Q: The target is large ribosomal subunit protein uL18, and the binder is an antibody Fv with a heavy chain (HC) and a light chain (LC).

Target sequence: MKSNDIKKKRRLRRKLSVRKEISGTPDKPRMTVTKSLKHIYAQIIDDEQGKTLAFASTLNKDVAEKVTPKTKKIEKSKLVGAAIAKAAIEKNIKKVAFDRNGYLYHGRIKALADAARENGLEF

Starting design: VH: EVQLVESGGGLVQPGGSLRLSCAASGFIFRVPFMNWVRQAPGKGLEWVGQIKMKFHEYTTHYAESVKGRFTISRDDSKNSLYLQMNSLKTEDTAVYYCARSEPHIPRLTYWGQGTTVTVSS VL: DIVMTQTPLSLSVTPGQPASISCKSSQSLVDDKGLRYLNWVLQKPGQSPQRLIYEVSKRYSGVPDRFSGSGSGTDFTLKISRVEAEDVGVYYCMQALKLLTFGQGTKLEIK

This is the structural model for those sequences.
């Protein structure tokens, strides 16, 4: 077995181990975020059941009706963070494993996460 | 409980058209990506296509074998998925399943019971 | 397109004996985050397909632990440690890295 093959195998094992740590379970589901130029959503996932437990986005009516032409993207992200936290708590979900979906933890992602914590999610 | 119920199957002549429906319940329908999968008699499973959610502007993708002839749509207000099939061929004869996938869960998580389409002279 | 090749296409097993099904993909099913996009689906006689295993080796809730999956980026195996009568059906591997593609299926029968 070549040295490069061993290194590739070890790296893959490490990647799978990290992914395992943030995998969602019924007791600690995975919260992930996705953003586009104009919009952002958060989703809480039970990976073992293959189900979305809660979802909130800037396109949801309850978020969109709080938005004005002056509302900045950061503020929209905070609204989504509050909305996902409220939806989760209505379903007795308090603890989540946060999955940044490859985004850096700043800006709109941080704003969403901070608002979710302020509204009762633990992560 | 997640339920997916397909309907609209039947006997159609080659060159004809047919529209399938999938009624969904037990989950927030507007969030999942929805898929059609088919199975010809005595054959294996074949993915037909997918439609994404509103956040992704309902983008669709199709298997090459049906591209240009089949159109997937959804109506989130009615919890319904549709498959419009045009220019049908005998090789389109199959049981058609709707199946759910979730954003960030890259797999088919729940399946319907299927509806049968027969394309024959 | 990613091609999925299963072997064998048919398998006849005495109850209580092990079974092994191979699935090979034409491309690696591992993304840059280390996620592995190989799943197993079971279709019992007269039934619609049902989920079995995701991410190569993870069982869905309710799937017996006699089912196990393993594999690399292109070579995957589903094993049943002791086959039971209710395991009869057609097993499909499925990739979900680039759209969705099924293997040809492996029909499991009891001798």
């Amino acid at each position: 077995m070549k040295s490069n093959d061993i290194k590739k195998k070890r790296r893959l094992r490490r990647k799978l181990s990290v992914r395992k740590e943030i995998s969602g379970t019924p007791d600690k589901p995975r919260m992930t975020v996705t953003k586009s130029l104009k919009h952002i959503y958060a989703q809480i996932i039970d990976d073992e059941q293959g189900k979305t437990l809660a979802f909130a986005s800037t396109l949801n009516k309850d978020v969109a009706e709080k938005v004005t032409p002056k509302t900045k993207k950061i503020e929209k992200s905070k609204l989504v963070g509050a909305a996902i936290a409220k939806a989760a708590i209505e379903k007795n979900i308090k603890k989540v494993a946060f999955d940044r979906n490859g985004y850096l933890y700043h800006g709109r992602i941080k704003a969403l996460a901070d608002a979710a914590r302020e509204n009762g999610l633990e992560f | 409980e997640v339920q997916l119920v397909e309907s609209g199957g039947g006997l159609v002549q080659p060159g004809g058209s047919l529209r399938l429906s999938c009624a969904a319940s037990g989950f927030i329908f507007r969030v999942p990506f929805m898929n059609w999968v088919r199975q010809a008699p005595g054959k294996g499973l074949e993915w037909v296509g997918q439609i994404k959610m509103k956040f992704h502007e309902y983008t669709t993708h199709y298997a090459e074998s049906v591209k240009g002839r089949f159109t997937i749509s959804r109506d989130d207000s009615k919890n319904s998925l549709y498959l419009q099939m045009n220019s049908l061929k005998t090789e389109d004869t199959a049981v058609y399943y709707c199946a759910r996938s979730e954003p960030h869960i890259p797999r088919l998580t729940y399946w319907g019971q299927g509806t049968t389409v027969t394309v024959s002279s | 397109d990613i091609v999925m090749t299963q072997t064998p296409l048919s398998l006849s097993v005495t109850p209580g004996q092990p079974a092994s099904i191979s699935c090979k993909s034409s491309q690696s099913l591992v993304d840059d985050k280390g996620l592995r996009y190989l799943n197993w689906v079971l279709q019992k006689p007269g039934q619609s397909p049902q989920r079995l295993i995701y991410e190569v080796s993870k069982r869905y809730s309710g799937v017996p632990d006699r089912f196990s999956g393993s594999g690399s980026g292109t070579d995957f195996t589903l094993k049943i440690s002791r086959v039971e009568a209710e395991d009869v059906g057609v097993y499909y591997c499925m990739q979900a890295l680039k759209l969705l593609t099924f293997g040809q299926g492996t029909k499991l029968e009891i001798k």

How does this design sit on the target?

A: All structures and binding effects here are computed rather than measured. Numbering runs sequentially along each chain, not by an antibody scheme.

The HC loops cover the target's strands. HC Val31 rests on target Thr52 and Phe55, HC Met53 and HC Phe55 lie against target Tyr41, and HC His104 reaches target Thr32, Thr34 and Tyr41. The LC meets the target's Asp47 to Gln49 loop, as well as its Lys15 and Asn101.

Q: Call the best design so far the parent. Is HC Val31→Ala an upgrade over it for binding?

A: No, it's a predicted downgrade. In CDR-H1, alanine still touches target Thr52 and Phe55 and adds a backbone hydrogen bond to Gln43. Despite a new salt bridge to target Asp47, CDR-H3 loses contacts with target Arg30, Gln43 and Ile45. The smaller side chain may let the binder settle differently.

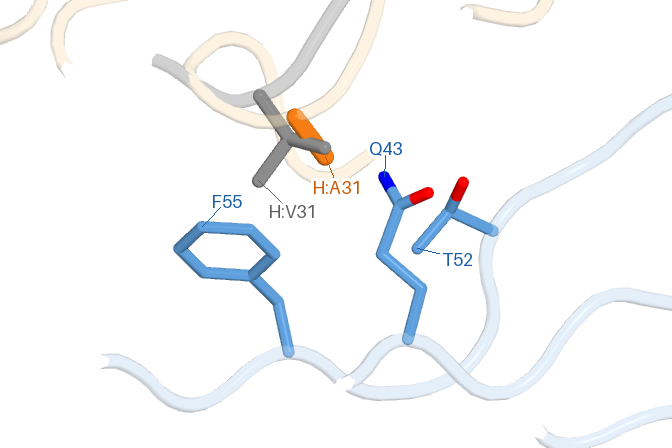
HC Val31→Ala beside target Gln43, Thr52 and Phe55, with the old side chain gray, the new one orange and target residues blue. Dashes in these pictures mark polar contacts in a single prediction; the text follows the consensus of the predictions, so the two can differ.

Q: Does LC Val30→Tyr push affinity up or down?

A: Neither direction, the predictions suggest. This CDR-L1 valine only grazes target Leu12, whereas tyrosine rests against it. The added contact seems to count for little, and the parent stays.

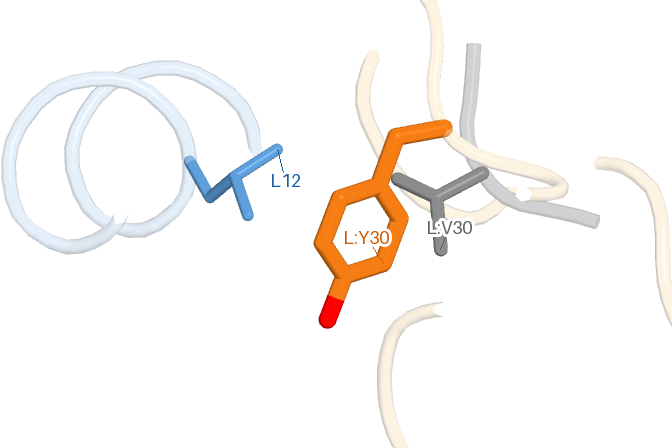
LC Val30→Tyr beside target Leu12.

Q: Would HC Phe55→Thr hurt how the binder sticks?

A: Yes, it's predicted to hurt badly. The CDR-H2 phenylalanine nestles among target Thr34, Lys35, Ser36, His39, Ile40, Tyr41 and Leu59. This candidate has no reliable modelled placement, but a small polar side chain probably cannot cover the surface that the ring does.

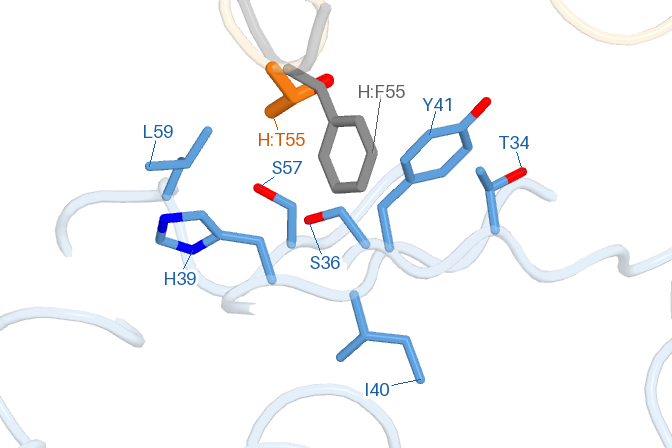
HC Phe55→Thr laid onto the parent's pose, with target residues including Thr34, His39, Tyr41 and Leu59.

Q: Is HC Thr109→Tyr an upgrade over the parent?

A: No, it's computed to be a large downgrade. This CDR-H3 threonine sits against target Gly50, which has no side chain and allows a close approach. Tyrosine may be too bulky there, though the candidate's pose is too uncertain to show it.

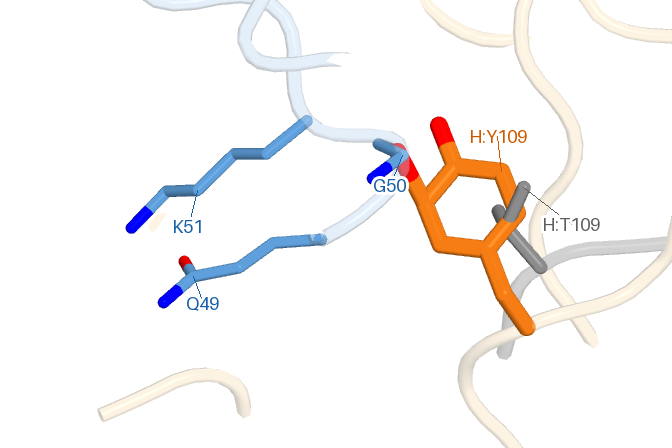
HC Thr109→Tyr with target Gln49, Gly50 and Lys51.

Q: Which way does HC Val31→Lys move affinity?

A: Far down, by prediction. No trustworthy pose emerges, so the new contacts are unknown. Valine offers compact, nonpolar packing against target Thr52 and Phe55, and a long, charged lysine plausibly suits neither the space nor the chemistry.

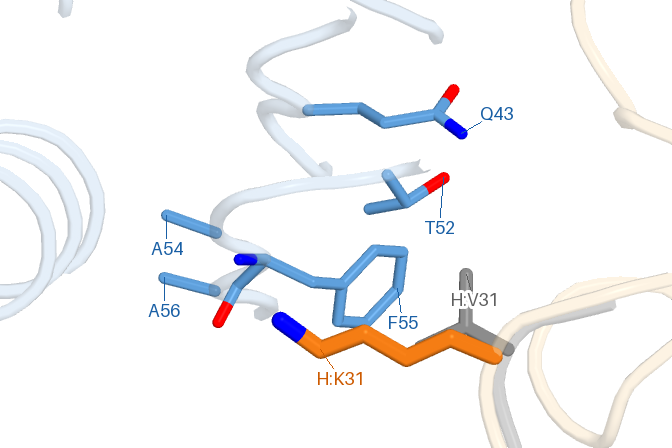
HC Val31→Lys laid onto the parent's pose, near target Gln43, Thr52, Ala54 and Phe55.

Q: Would HC Arg30→Tyr weaken binding?

A: No, it's actually expected to help. The CDR-H1 arginine hydrogen-bonds to target Asn60, while tyrosine leans on target Phe55 instead. That phenylalanine already touches HC Val31 and Met53, so tyrosine probably extends a hydrophobic cluster. This candidate becomes the parent.

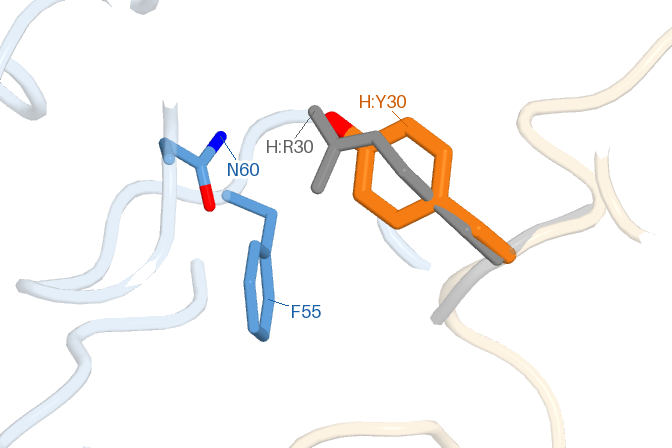
HC Arg30→Tyr with target Phe55 and Asn60.

Q: Does LC Lys33→Ser improve on that new parent?

A: No, it's modelled as a sideways move. In CDR-L1, lysine's hydrogen bond to target Asn101 gives way to serine's contact with target Leu16 and a backbone hydrogen bond to Lys20. HC Tyr110 also loses its bond to target Gln49. Gains and losses may cancel, and lysine stays.

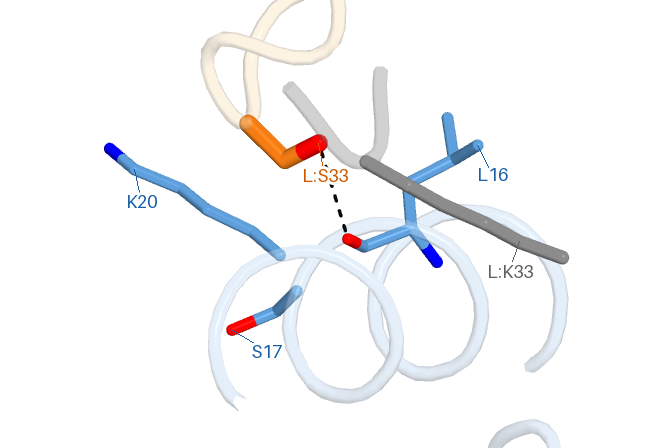
LC Lys33→Ser, with the parent laid onto the new pose, near target Leu16, Ser17 and Lys20.

Q: Does HC His104→Asn send affinity up or down?

A: Up, in the predictions. Asparagine keeps this CDR-H3 position's contacts with target Arg30, Thr32 and Thr34. It gives up target Tyr41 but gains hydrogen bonds to Gln43 and Asn101, while LC Leu35 leaves target Arg19. A compact amide may fit this polar patch better than a ring. The replacement joins HC Tyr30 in the parent.

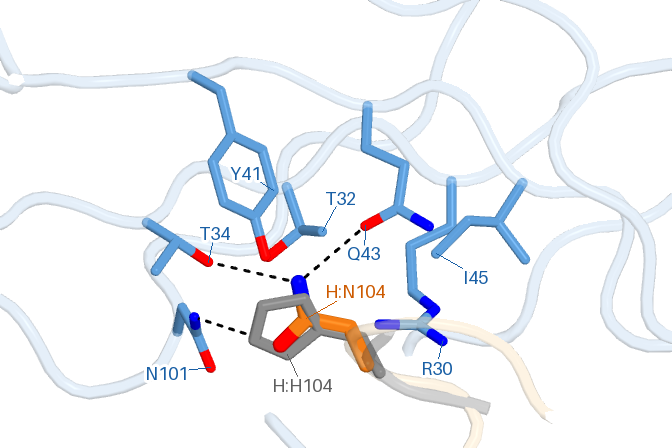
HC His104→Asn among target Arg30, Thr32, Thr34, Tyr41, Gln43 and Asn101.

Q: Would HC Pro103→Val hurt the binder's hold?

A: Yes, it's predicted to. Proline lies against target Gln43 and hydrogen-bonds to it through the backbone, whereas valine hardly reaches it. HC Asn104 and Ile105 lose contacts too, and HC Arg107 ends up near the like-charged target Arg30. Proline's rigidity probably helps shape CDR-H3.

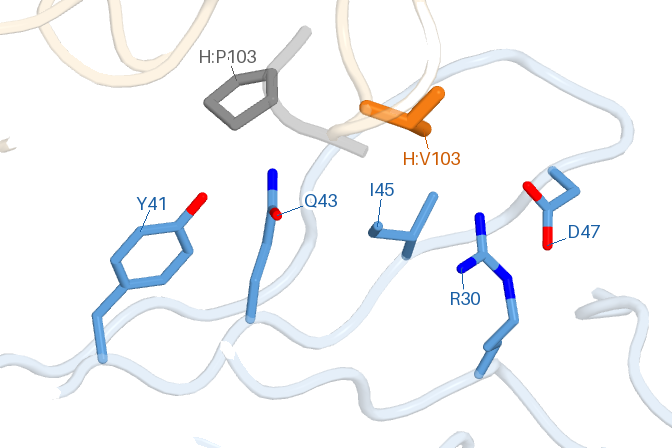
HC Pro103→Val with target Arg30, Tyr41, Gln43, Ile45 and Asp47.

Q: Is LC Tyr60→Arg an upgrade?

A: No, predicted binding is about level. The CDR-L2 tyrosine only brushes target Glu48, and arginine finds no lasting partner despite that nearby negative charge. Hydrogen bonds from HC Tyr110 and LC Ser61 to the target's backbone disappear at little apparent cost. Tyrosine stays.

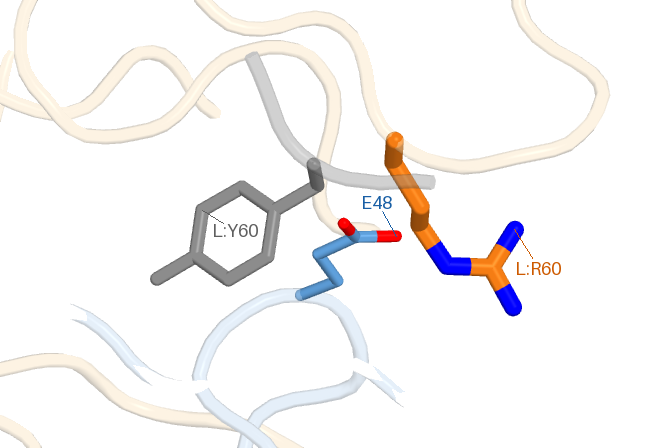
LC Tyr60→Arg near target Glu48.

Q: And does LC Ser61→Asn raise or lower affinity?

A: Neither, it seems from the modelling. Serine shares a backbone-to-backbone hydrogen bond with target Glu48, while asparagine merely skims Glu48 and Gln49. LC Tyr54 stops packing against target Asp47, and LC Glu55 nears the like-charged target Glu21. This part of CDR-L2 appears tolerant, and the parent is unchanged.

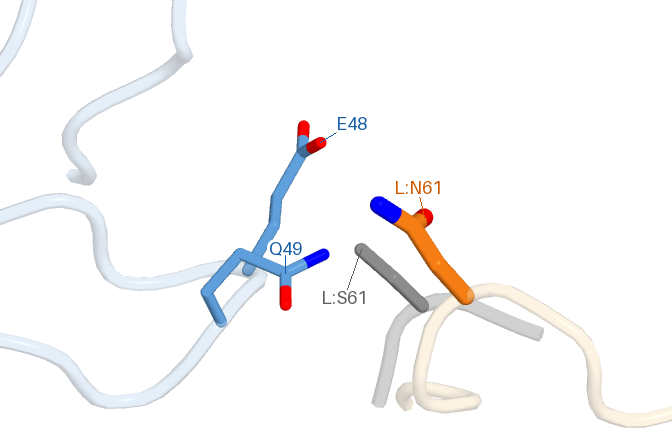
LC Ser61→Asn with target Glu48 and Gln49.

Q: Would HC Val31→Thr harm binding?

A: Yes, it's expected to. Threonine has nearly valine's shape and still meets target Thr52 and Phe55, but it puts a hydroxyl in place of a methyl group. As with alanine, CDR-H3 loses contacts with target Arg30, Gln43 and Ile45. The site seems to prefer nonpolar character as well as a particular size.

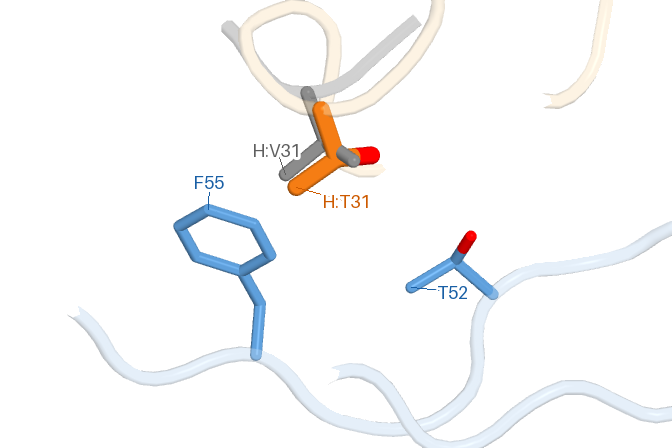
HC Val31→Thr with target Thr52 and Phe55.

Q: Is HC His56→Val a step up from the parent?

A: No, it's a predicted step down. This CDR-H2 histidine sits just within reach of target Tyr41, and valine makes no consistent contact. Neighbouring HC Phe55 trades target Ser36 for Ser57, and HC Asn104 loses its bond to target Asn101. The histidine ring may matter indirectly, by supporting its neighbours.

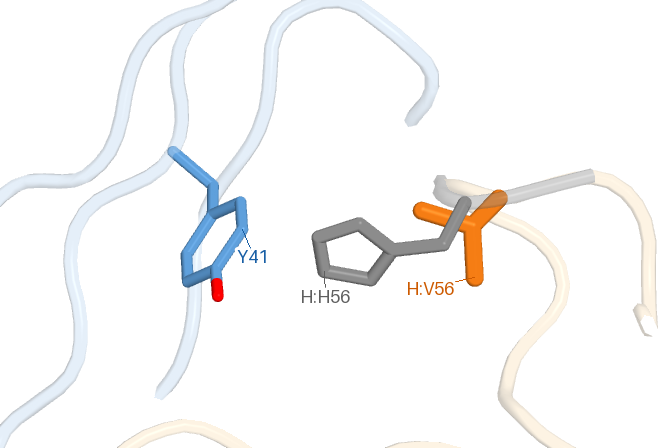
HC His56→Val near target Tyr41.

Q: Does HC Thr109→His push affinity up or down?

A: Down, as computed. Histidine stays against target Gly50 and even hydrogen-bonds to its backbone. Elsewhere, LC Lys33 gains contact with target Asn101, while LC Ser61 loses its bond to target Glu48. Taken with the tyrosine result, this suggests that rings are awkward here.

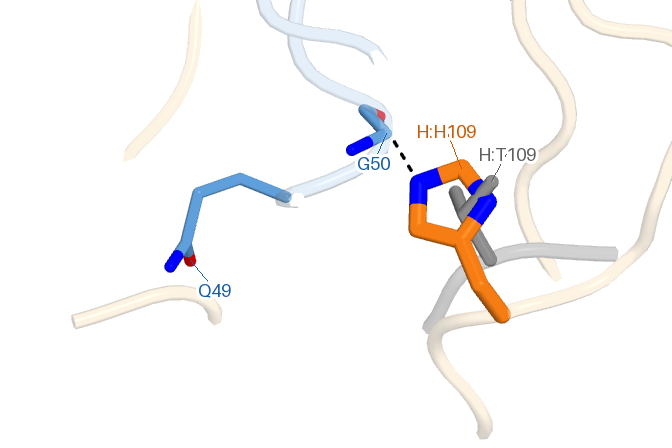
HC Thr109→His with target Gln49 and Gly50.

Q: Would HC Val31→Ala hurt on the current parent?

A: Yes, predicted binding falls again. Alanine now touches target Phe55 but not Thr52, and CDR-H3 loses hydrogen bonds to target Arg30, Thr34 and Gln43. Having tyrosine next door apparently doesn't make up for the missing methyl groups.

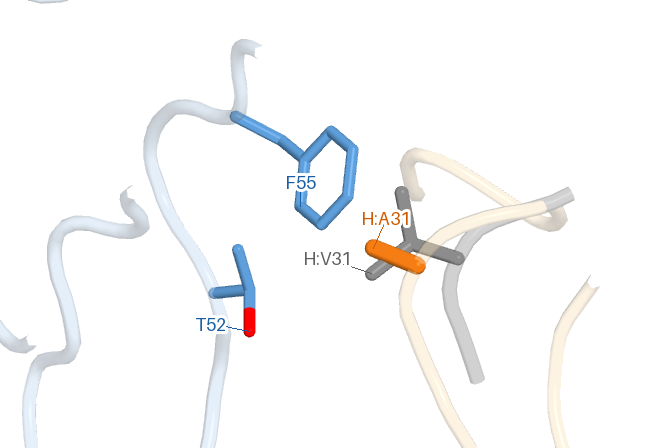
HC Val31→Ala with target Thr52 and Phe55.

Q: Is HC His56→Phe an upgrade?

A: No, it's a predicted sideways move. Phenylalanine makes fuller contact with target Tyr41 than histidine does, without a clear benefit. Since valine fares worse, a flat ring may be what this position needs. Histidine stays.

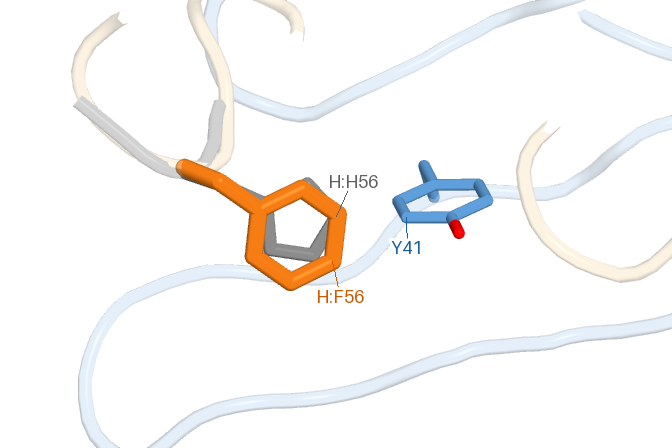
HC His56→Phe beside target Tyr41.

Q: Which way does HC Arg100→Thr move affinity?

A: Up, by prediction. At the base of CDR-H3, arginine only grazes target Gly50, Lys51 and Thr52, and threonine has no persistent target contact. Elsewhere, HC Gly26 gains a backbone hydrogen bond to target Lys51, HC Ile28 meets target Thr52, and HC Glu102 bonds to target Gln43. Removing a long, charged side chain may let these loops settle closer. HC Pro103 and Asn104 lose their bonds to target Gln43, and the latter its backbone bond to target Arg30, so such losses alone probably don't explain the earlier setbacks. The replacement is kept.

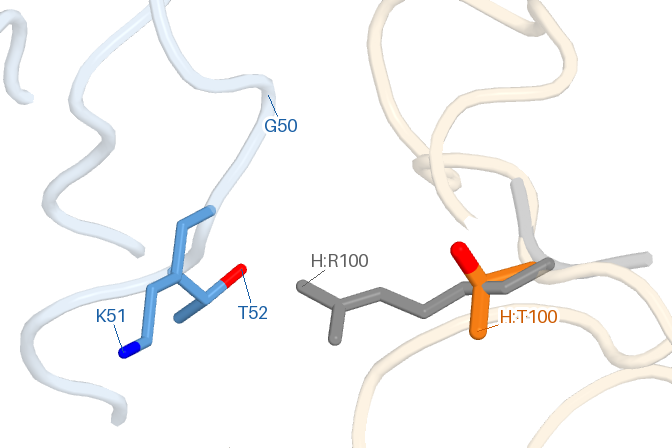
HC Arg100→Thr near target Gly50, Lys51 and Thr52.

Q: Which design comes out best overall?

A: The one carrying HC Arg30→Tyr + His104→Asn + Arg100→Thr. It is predicted to bind far better than the starting design, and its interface is modelled with confidence.

Final design: VH: EVQLVESGGGLVQPGGSLRLSCAASGFIFYVPFMNWVRQAPGKGLEWVGQIKMKFHEYTTHYAESVKGRFTISRDDSKNSLYLQMNSLKTEDTAVYYCATSEPNIPRLTYWGQGTTVTVSS VL: DIVMTQTPLSLSVTPGQPASISCKSSQSLVDDKGLRYLNWVLQKPGQSPQRLIYEVSKRYSGVPDRFSGSGSGTDFTLKISRVEAEDVGVYYCMQALKLLTFGQGTKLEIK

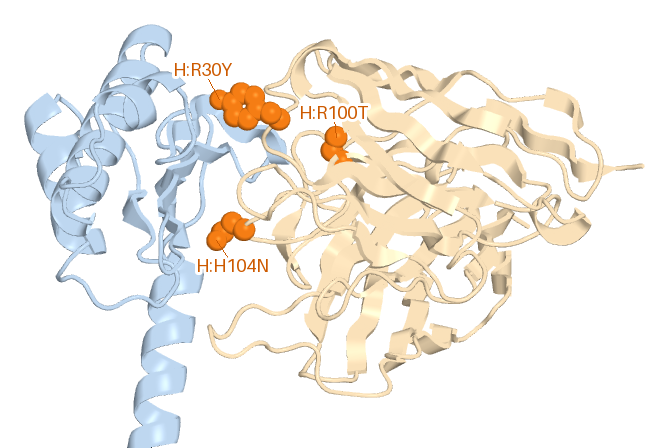
The whole final complex, with the target pale blue, the binder pale orange and side chains that differ from the start as orange spheres.

Q: What does this target want from a binder?

A: The predictions favor hydrophobic packing on its strands: an aromatic HC Phe55 beside target Ile40 and Tyr41, and an aromatic HC Tyr30 with a compact, nonpolar HC Val31 around target Phe55. In CDR-H3 they favor a rigid Pro103, a small amide at 104 facing target Arg30 and Asn101, and short side chains such as threonine at 100 and 109.

They argue against shrinking HC Val31 or making it polar or charged, removing the ring at HC 55 or 56, and putting a ring at HC 109. The LC replacements tried change predicted binding little, even when they add a contact.